Redesigning a minibinder against a bacterial pepsin-like aspartate protease, one round at a time

The target is a bacterial member of the cellular and retroviral pepsin-like aspartate protease family.

Target sequence: MGQYSSISTVFQPSKPLPPDTIIKAGYSPFPLMLYGLNIPVNISTASIFRQPNNPSPLPLKTISVMAHFDTGASITSIDIEIAKYLGLIPVGQSPSQTAAGIQIMPNYVIDISFPNTQLSSLKNLPIGSAKLNFKHGATNDPKNMGLLIGRNIMALWNIVWNGPTSSVFISD
Starting binder: MTERERRRRLLRRYAKPIAREARRLAREFLRSHPGGRDPADFRYDVRIEPMDEGDWFWVTVNIYRR

Backbone model:
């Protein structure tokens, strides 16, 4: 079984350069400094709502989005448009800071997986929601996040942040 | 030449040097890990993907004990 995943963002030049030049420029502090840590995630309708003994089970529906790490957030939040797309059922509400002040936003339950990593999936995870301005069709764009990963997920992981090389090592 | 074709050409040119550096950083991390891990006891699976935005690659190294 795997023990660690390392995630790096490496600069891709606009023109061909010698490979050692690319390594020095790409494994630098700038990608993490400029964009933070963003990883692909798969978000699905929660297993608890898809059980066969449910009189109206939700269908399995999945979307792949970029997730942004936010150590300033206590809980993880999904973009409200993604919650609508997946047909998620609100299970509560909580206050959320917005540009228009504090607003009450619905809470949901989801399943999350971390493709191409050794990180275990999380099932039936309670989350909040937020207006993240997610745009369909640009799902691999690091500036187009669909999920804001808060400390409730990060607390499950050992995270080593290597700022000078923009590399992050994660184990659960 | 399309943007997709340009990114694929750049990936072919740089994939080996990127993967080599990714493994070097993973081995360095293991040696510096509390208790000191021997990198030779591990294997490394590297995946490199271009991003849609900007001129970046995502590089993932999954590290397994042999």
């Amino acid at each position: 079984m795997g023990q660690y995943s390392s995630i790096s963002t490496v600069f891709q030049p606009s023109k061909p350069l010698p490979p050692d030049t690319i390594i020095k420029a790409g494994y630098s502090p700038f990608p993490l400094m400029l964009y933070g840590l963003n990883i692909p995630v798969n978000i699905s309708t929660a297993s608890i709502f898809r059980q066969p003994n449910n009189p109206s089970p939700l269908p399995l529906k999945t979307i792949s989005v970029m997730a942004h790490f936010d150590t300033g957030a206590s809980i993880t939040s999904i973009d409200i448009e993604i919650a609508k797309y997946l047909g998620l059922i609100p299970v509560g509400q909580s206050p959320s800071q917005t540009a228009a002040g504090i607003q009450i936003m619905p809470n949901y339950v989801i399943d999350i997986s971390f493709p191409n990593t050794q990180l275990s999936s999380l099932k039936n995870l309670p989350i909040g929601s937020a207006k993240l301005n997610f745009k369909h069709g640009a799902t691999n764009d690091p500036k187009n996040m669909g999920l804001l990963i808060g400390r409730n997920i990060m607390a499950l992981w050992n995270i080593v942040w290597n700022g000078p090389t923009s590399s992050v090592f994660i184990s659960d | 030449m399309t943007e997709r074709e340009r990114r694929r050409r750049l990936l072919r040119r740089y994939a080996k040097p990127i993967a080599r550096e990714a493994r070097r950083l993973a081995r360095e991390f293991l040696r510096s890990h509390p208790g000191g891990r021997d990198p030779a006891d591990f294997r490394y699976d590297v995946r490199i993907e271009p991003m849609d935005e900007g001129d970046w690659f995502w590089v993932t190294v999954n590290i397994y004990r042999r």

Every structure and every verdict on binding here is computed; nothing has been measured in a lab.

1. The starting design is the first incumbent, and round 1 makes three replacements, Tyr14Ile/Phe57Asn/Asn62Leu. On the binder's helix, Tyr14 packs on the target's Pro13, Pro19 and Ile22 and hydrogen-bonds to the backbone of Leu17. On the second strand, Phe57 pairs backbone to backbone with Val10 and packs on Gln12, while Asn62 hydrogen-bonds to Ser5 and to the backbone of Asn116 and Gln118. Binding-wise, the triple variant is predicted to be impaired, so the incumbent stays. Ile14 now reaches only Gln12, Asn57 keeps its predecessor's contacts, and Leu62 packs on Asn116 and Thr117 without any hydrogen bond. A likely cost is the lost polar contact at 62, but the three changes can't be separated.

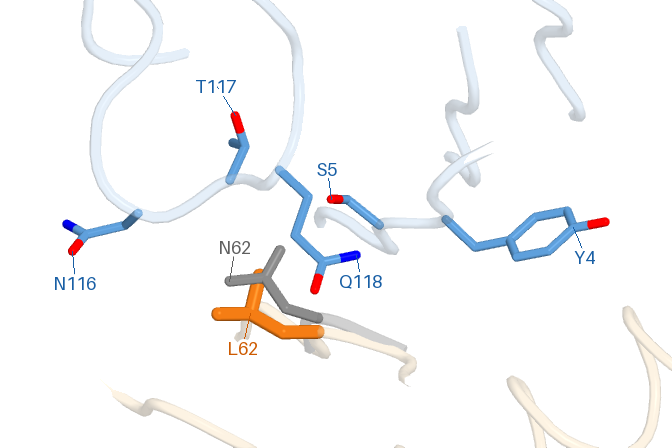
Close-up of Asn62Leu, with the old side chain in gray, the new one in orange and the target's Tyr4, Ser5, Asn116, Thr117 and Gln118 in blue. Dashes in these pictures mark polar contacts in a single prediction; some don't hold up in repeat predictions, and the text doesn't count them.

2. Round 2 tries Trp56Thr/Trp58Tyr, both on the second strand. Trp56 packs on the target's Thr9, Val10, Phe11, Pro31 and Tyr35; Trp58 packs on Met66. When the pair is introduced into the incumbent, predicted binding to the target improves, and both replacements are carried forward. Thr56 gives up Pro31 but gains a hydrogen bond from its backbone to Gln12, and Tyr58 packs on Ile7, Ile39 and Pro40 instead of Met66. My inference is that smaller side chains fit this surface better than two bulky tryptophans.

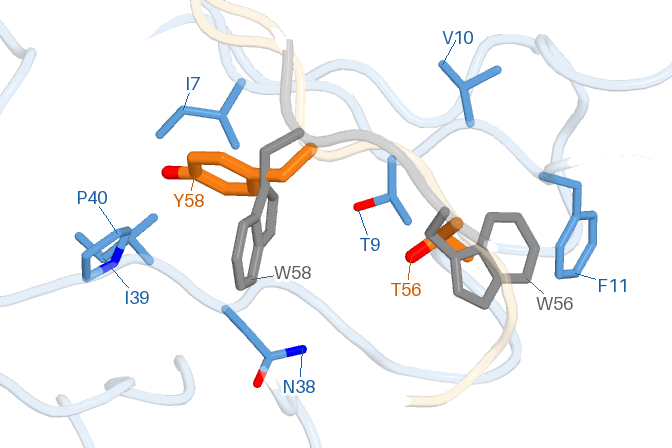
Close-up of Trp56Thr/Trp58Tyr with the target's Ile7, Thr9, Val10, Phe11, Asn38, Ile39 and Pro40.

3. Round 3 is Arg47Val/Asp52Asn/Asp55Ile. Arg47, on the first strand, packs on the target's Asn116. Asp52 and Asp55 sit in the loop between the strands, where each pairs through its backbone, with Asn140 and Gln12 respectively. Following these replacements, the modelled complex shows badly impaired binding, and the incumbent stands. Val47 still touches Asn116 and Asn52 keeps its pairing, but Ile55 loses the one to Gln12 and packs on Pro13 and Pro16. Farther away, the binder's His33 loses Tyr4. An apolar side chain probably suits position 55 poorly, though the other two changes may contribute.

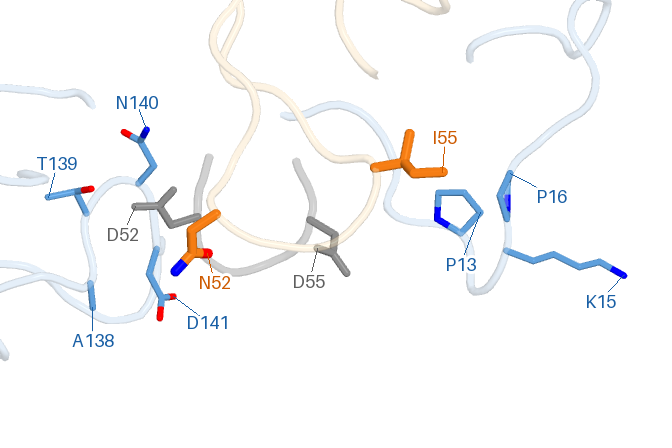
Close-up of Asp52Asn and Asp55Ile, the old binder laid onto the new pose, with the target's Pro13, Lys15, Pro16, Ala138, Thr139, Asn140 and Asp141.

4. Round 4 is Arg6Gln/Asn62Leu/Arg65Gln. Arg6, near the start of the helix, and Arg65, near the end of the chain, make only marginal contact, with the target's Gln12 and Pro13 and with Gly2. Asn62 hydrogen-bonds to Ser5 and to the backbone of Asn116. Relative to the incumbent, this trio is predicted to weaken the association with the target severely, so none of it is kept. The model doesn't settle on a trustworthy arrangement, so there are no new contacts to interpret. Leucine's inability to replace asparagine's hydrogen bonds is a reasonable suspect.

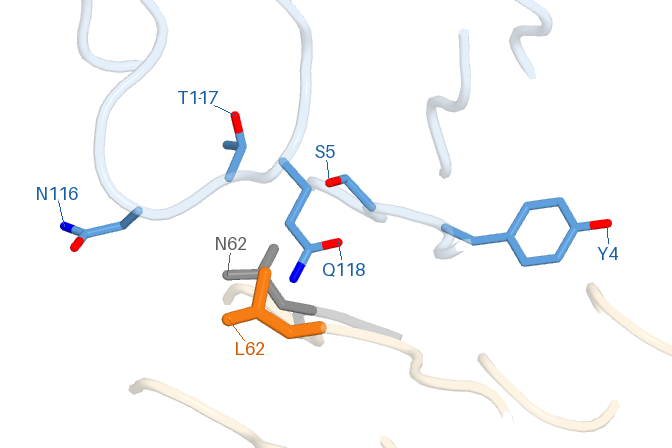
Close-up of Asn62Leu with the target's Tyr4, Ser5, Asn116, Thr117 and Gln118.

5. Round 5 is Arg47His/Glu53Val/Val61Leu. Arg47 packs on the target's Asn116. Glu53, in the loop, forms a salt bridge with Lys143 but also sits near the like-charged Asp141. Val61, on the second strand, pairs by backbone with Ser6 and packs on it. It is this trio that is being evaluated, and the resulting binder is predicted to be a tighter binder of the target than the incumbent, so all three go forward. His47 adds a hydrogen bond to Asn116, Val53 packs on Asp141, and Leu61 keeps both contacts with Ser6. Removing a negative charge beside Asp141 may outweigh the lost salt bridge.

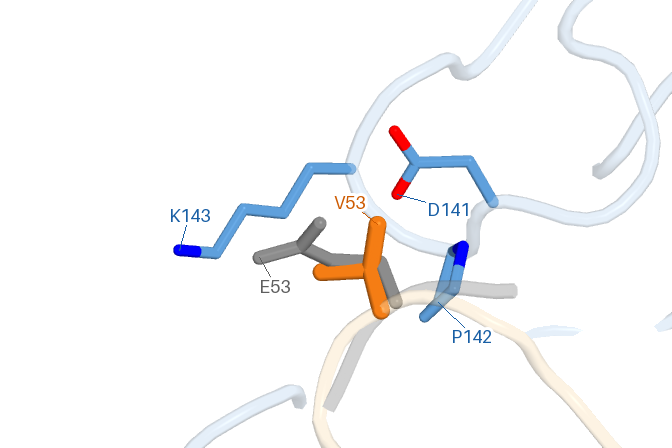
Close-up of Glu53Val with the target's Asp141, Pro142 and Lys143.

6. Round 6 is Phe29Tyr/Leu30Ala/Ile63Leu. Phe29, late in the helix, packs on the target's Tyr4, Val160 and Phe169, while neighbouring Leu30 only grazes Met1. Ile63, on the second strand, pairs by backbone with Tyr4, packs on it, and hydrogen-bonds to Gln118 through its own backbone. As long as these three are included, the binder is expected to underperform the incumbent by a wide margin, and they are dropped. With no reliable modelled arrangement, the contacts can't say why. Tyrosine's added polarity in Phe29's largely apolar surroundings is one possibility.

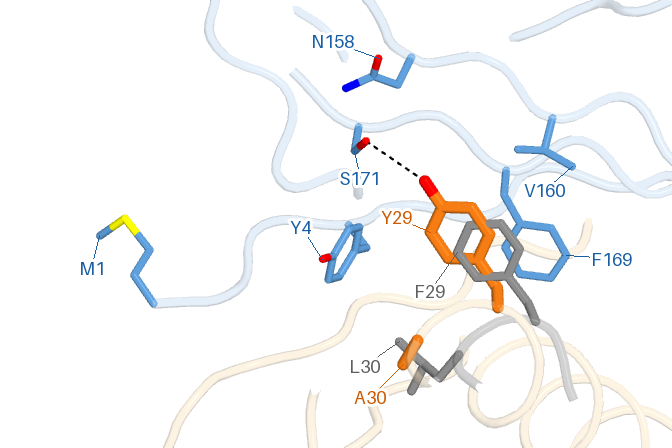
Close-up of Phe29Tyr/Leu30Ala with the target's Met1, Tyr4, Asn158, Val160, Phe169 and Ser171.

7. Round 7 is Phe29Met/Thr56Ser/Asn62Leu. Phe29 and Asn62 have the contacts already described, and Thr56 packs on the target's Thr9, Val10 and Phe11 with a backbone hydrogen bond to Gln12. Binding-wise, the triple variant is predicted to be far worse, and the incumbent remains. Met29 keeps all three of Phe29's partners, so contacts there don't explain the drop. Ser56 retains only Phe11, and Leu62 again packs on Asn116 and Thr117 without hydrogen bonds. The smaller serine and the apolar leucine both plausibly cost something.

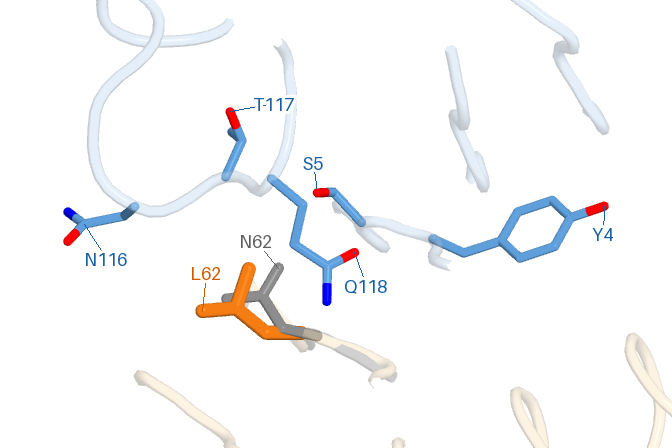
Close-up of Asn62Leu with the target's Tyr4, Ser5, Asn116, Thr117 and Gln118.

8. Round 8 is Gly54Tyr/Asn62His. Gly54, in the loop, makes only slight contact with the target's Phe11 and Tyr35; Asn62 still bonds to Ser5 and the Asn116 backbone. When the two are introduced into the incumbent, predicted binding to the target declines, and neither is kept. Tyr54 gains packing on Tyr35, Pro142 and Lys143, yet that doesn't rescue the design. His62 keeps the Asn116 bond but loses Ser5, which may be part of the reason.

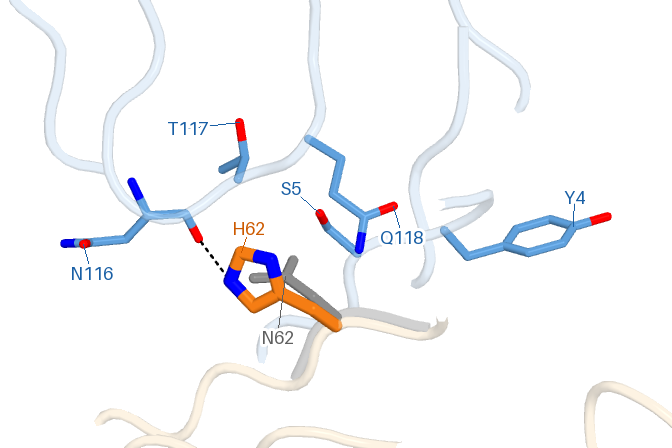
Close-up of Asn62His with the target's Tyr4, Ser5, Asn116, Thr117 and Gln118.

9. Round 9 is Arg6Lys/Arg13His/Leu61Phe. On the helix, Arg6 hydrogen-bonds to the target's Gln12 and Arg13 to the backbone of Leu17. Leu61 pairs by backbone with Ser6 and packs on it. Following these replacements, the complex shows much poorer predicted binding, so the incumbent stays. Lys6 has no lasting contact, while His13 keeps its bond and adds packing on Pro16. Phe61 retains the backbone pairing but not the packing, so its larger size may be a poor fit.

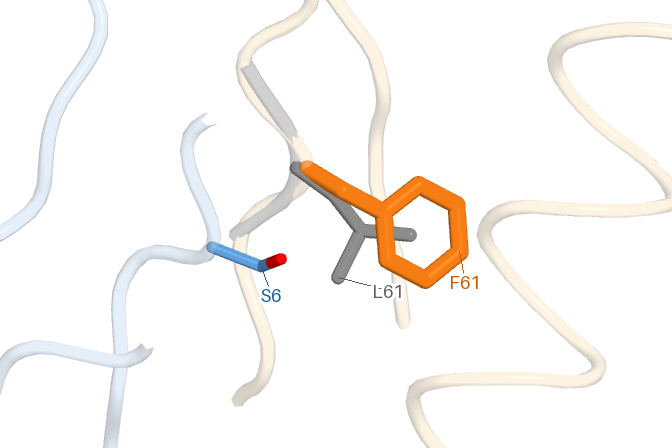
Close-up of Leu61Phe with the target's Ser6.

10. Round 10 is Leu25Ile/Leu30Val/Glu49Met. Leu25, on the helix, packs on the target's Tyr27 and Thr165. Leu30 grazes Met1, and Glu49, on the first strand, grazes Asn140. Relative to the incumbent, this trio is predicted to strengthen the association with the target, and it is carried forward. Ile25 adds Phe169 to its partners, Val30 now packs properly on Met1, and Met49 lightly touches Pro40 and Asn140. The extra apolar contact on the helix is a plausible source of the gain.

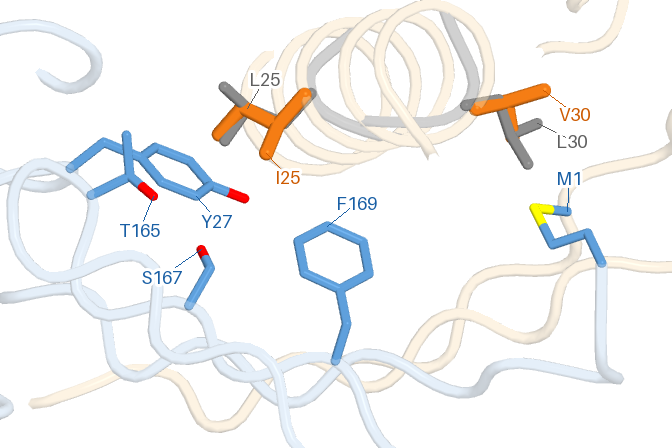
Close-up of Leu25Ile/Leu30Val with the target's Met1, Tyr27, Thr165, Ser167 and Phe169.

11. Round 11 is Arg6Gln/Tyr14Phe/Phe42Tyr. Arg6 hydrogen-bonds to the target's Gln12, Tyr14 packs on Pro13, Pro19 and Ile22, and Phe42, on the first strand, packs on Met1. It is this trio that is being evaluated, and the resulting binder is predicted to be about as tight a binder of the target as the incumbent, which therefore keeps its place. Gln6 loses its steady contact, Phe14 keeps only Pro13, and Tyr42 still packs on Met1. Tyr14's hydroxyl has no hydrogen bond to the target in this incumbent, which may be why phenylalanine is tolerated.

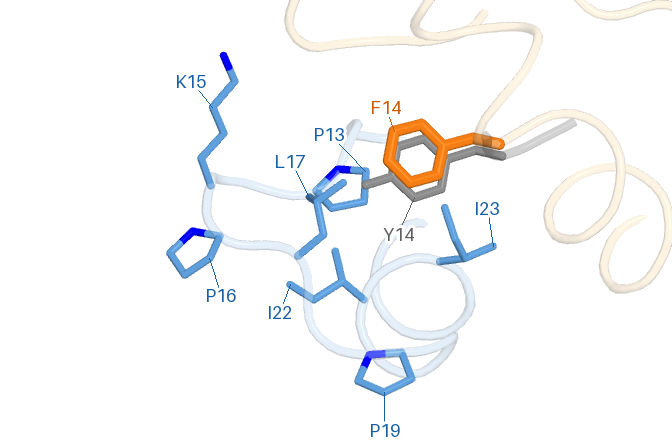
Close-up of Tyr14Phe with the target's Pro13, Lys15, Pro16, Leu17, Pro19, Ile22 and Ile23.

12. Round 12 is Arg7Leu/Glu21Ser/Phe57Asp. Arg7, on the helix, has no steady contact with the target; Glu21 packs on Ile23 and Tyr27. Phe57 pairs by backbone with Val10 and packs on Gln12 and Ile22. As long as these three are included, the binder is predicted to trail the incumbent by a long way, and they are discarded. Ser21 loses Ile23. Asp57 gains a hydrogen bond to Gln12 but loses Ile22, and a charged side chain is probably a poor substitute for an aromatic one there.

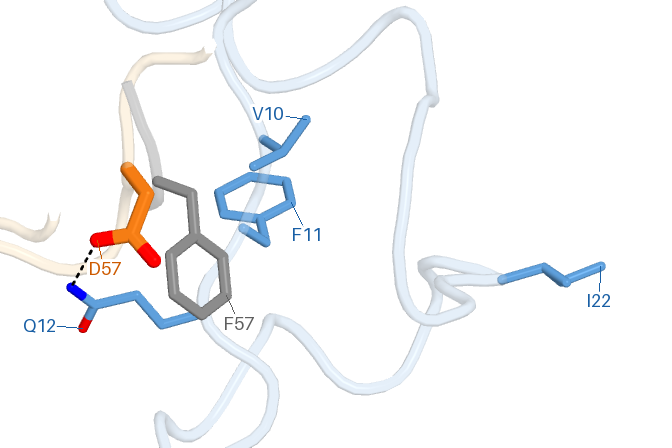
Close-up of Phe57Asp with the target's Val10, Phe11, Gln12 and Ile22.

13. Round 13 is Leu61Val/Ile63Asn. Leu61 pairs by backbone with the target's Ser6, and Ile63 does so with Tyr4 while also hydrogen-bonding to Gln118 through its backbone. Binding-wise, the double variant is predicted to be heavily impaired, and the incumbent holds. Yet Val61 and Asn63 keep all of those bonds, and Asn63's side chain even adds one to the backbone of Tyr4. Elsewhere, Phe42 loses Met1 and Thr60 loses its bond to Asn116. These contacts don't account for so large a drop.

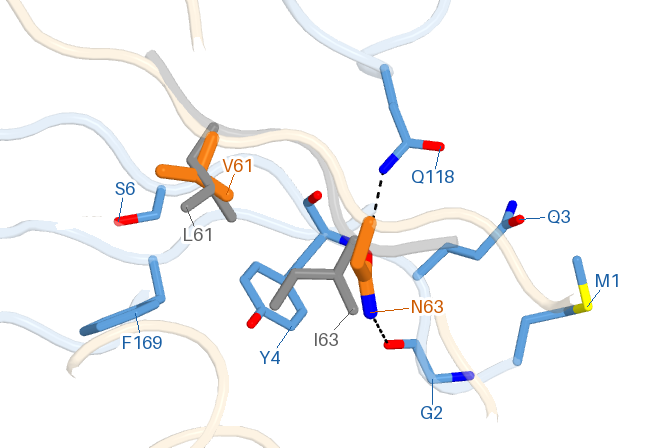
Close-up of Leu61Val/Ile63Asn with the target's Met1, Gly2, Gln3, Tyr4, Ser6, Gln118 and Phe169.

14. Round 14 is Asp55Arg/Thr60Ile/Tyr64Ile. Asp55 pairs by backbone with the target's Gln12. On the second strand, Thr60 hydrogen-bonds to the backbone of Asn116 and Tyr64 packs on Gln118. When the trio is introduced into the incumbent, predicted binding to the target improves, and all three are kept. Arg55 preserves the pairing, packs on Gln12 and adds a hydrogen bond to the backbone of Pro13. Ile60 swaps its bond for packing on Asn116 and Thr117, while Ile64 hardly meets Gln118. Arginine's long polar side chain may well help, but its share can't be isolated.

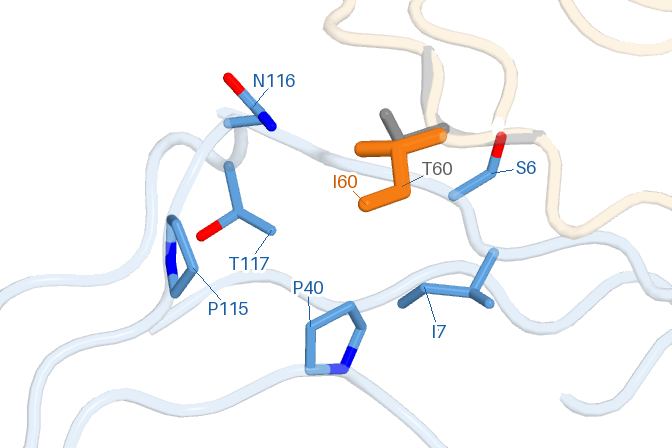
Close-up of Thr60Ile with the target's Ser6, Ile7, Pro40, Pro115, Asn116 and Thr117.

15. Round 15 is Ala26His/Arg55Tyr/Tyr58Phe. Ala26, on the helix, lightly touches the target's Phe169; Arg55 has the contacts just gained; Tyr58 packs on Asn38 and Met66. Following these replacements, the complex shows severely impaired predicted binding, and the incumbent stays. His26 has no steady contact, and Tyr55 gives up Gln12 and Pro13 for Ser14. Phe58 keeps both partners and adds Thr9, so its contacts don't explain the loss. The missing polar contacts at 55 are the likelier problem.

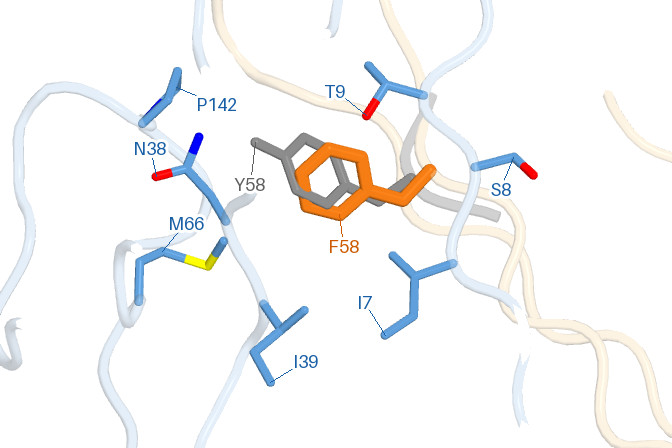
Close-up of Tyr58Phe with the target's Ile7, Ser8, Thr9, Asn38, Ile39, Met66 and Pro142.

16. Round 16 is Ile18Gly/Phe57Val/Asn62Tyr. Ile18, on the helix, packs on the target's Ile23 and hydrogen-bonds to Tyr27 through its backbone. Phe57 pairs with Val10 and packs on Gln12, and Asn62 bonds to Ser5 and the Asn116 backbone. Relative to the incumbent, this trio is predicted to weaken the association with the target drastically, and it is rejected. No dependable arrangement emerges, so new contacts can't be read. Glycine has no side chain with which to replace isoleucine's packing, which may contribute.

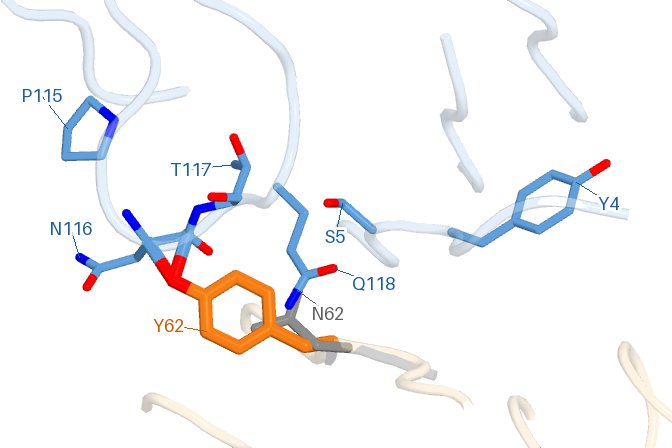
Close-up of Asn62Tyr with the target's Tyr4, Ser5, Pro115, Asn116, Thr117 and Gln118.

The overall best is the design from round 14, predicted to bind far better than the start. It combines the replacements kept from rounds 2, 5, 10 and 14.

Final binder: MTERERRRRLLRRYAKPIAREARRIAREFVRSHPGGRDPADFRYDVHIMPMDVGRTFYVILNIIRR

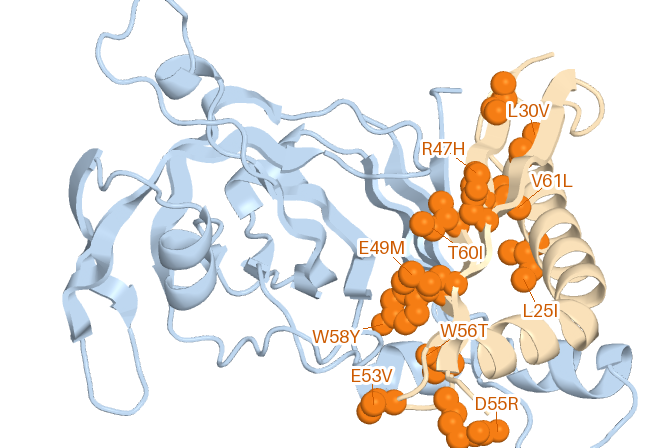
The whole final complex, with the target in pale blue, the binder in pale orange and the side chains that differ from the start as orange spheres.

So what does this target want from a binder? The predictions favor a second strand that pairs by backbone with the target's Tyr4, Ser6, Ser8 and Val10. Within it, keep Asn62 for its hydrogen bonds to Ser5 and Asn116: leucine, histidine and tyrosine all lose, though always alongside other changes. Keep Phe57 too, since asparagine, aspartate and valine fare no better, and Ile63, where leucine and asparagine both sit in losing sets. Leucine at 61, threonine at 56 and tyrosine at 58 belong to the best design.

On the helix, the predictions favor apolar side chains at 18, 25, 29 and 30, facing Ile23, Tyr27, Phe169, Tyr4 and Met1, with phenylalanine at 29. An aromatic residue at 14 looks sufficient, because phenylalanine does about as well as tyrosine. Arg6 seems dispensable, since glutamine sits in that same neutral set.

In the loop, avoid a negative charge at 53, beside Asp141, and prefer arginine at 55, where isoleucine and tyrosine both appear in losing sets. Extra contacts alone are a poor guide: Tyr54 and Asn63 both gain some in designs predicted to be worse. Since every round changes several positions at once, these are leanings to test singly.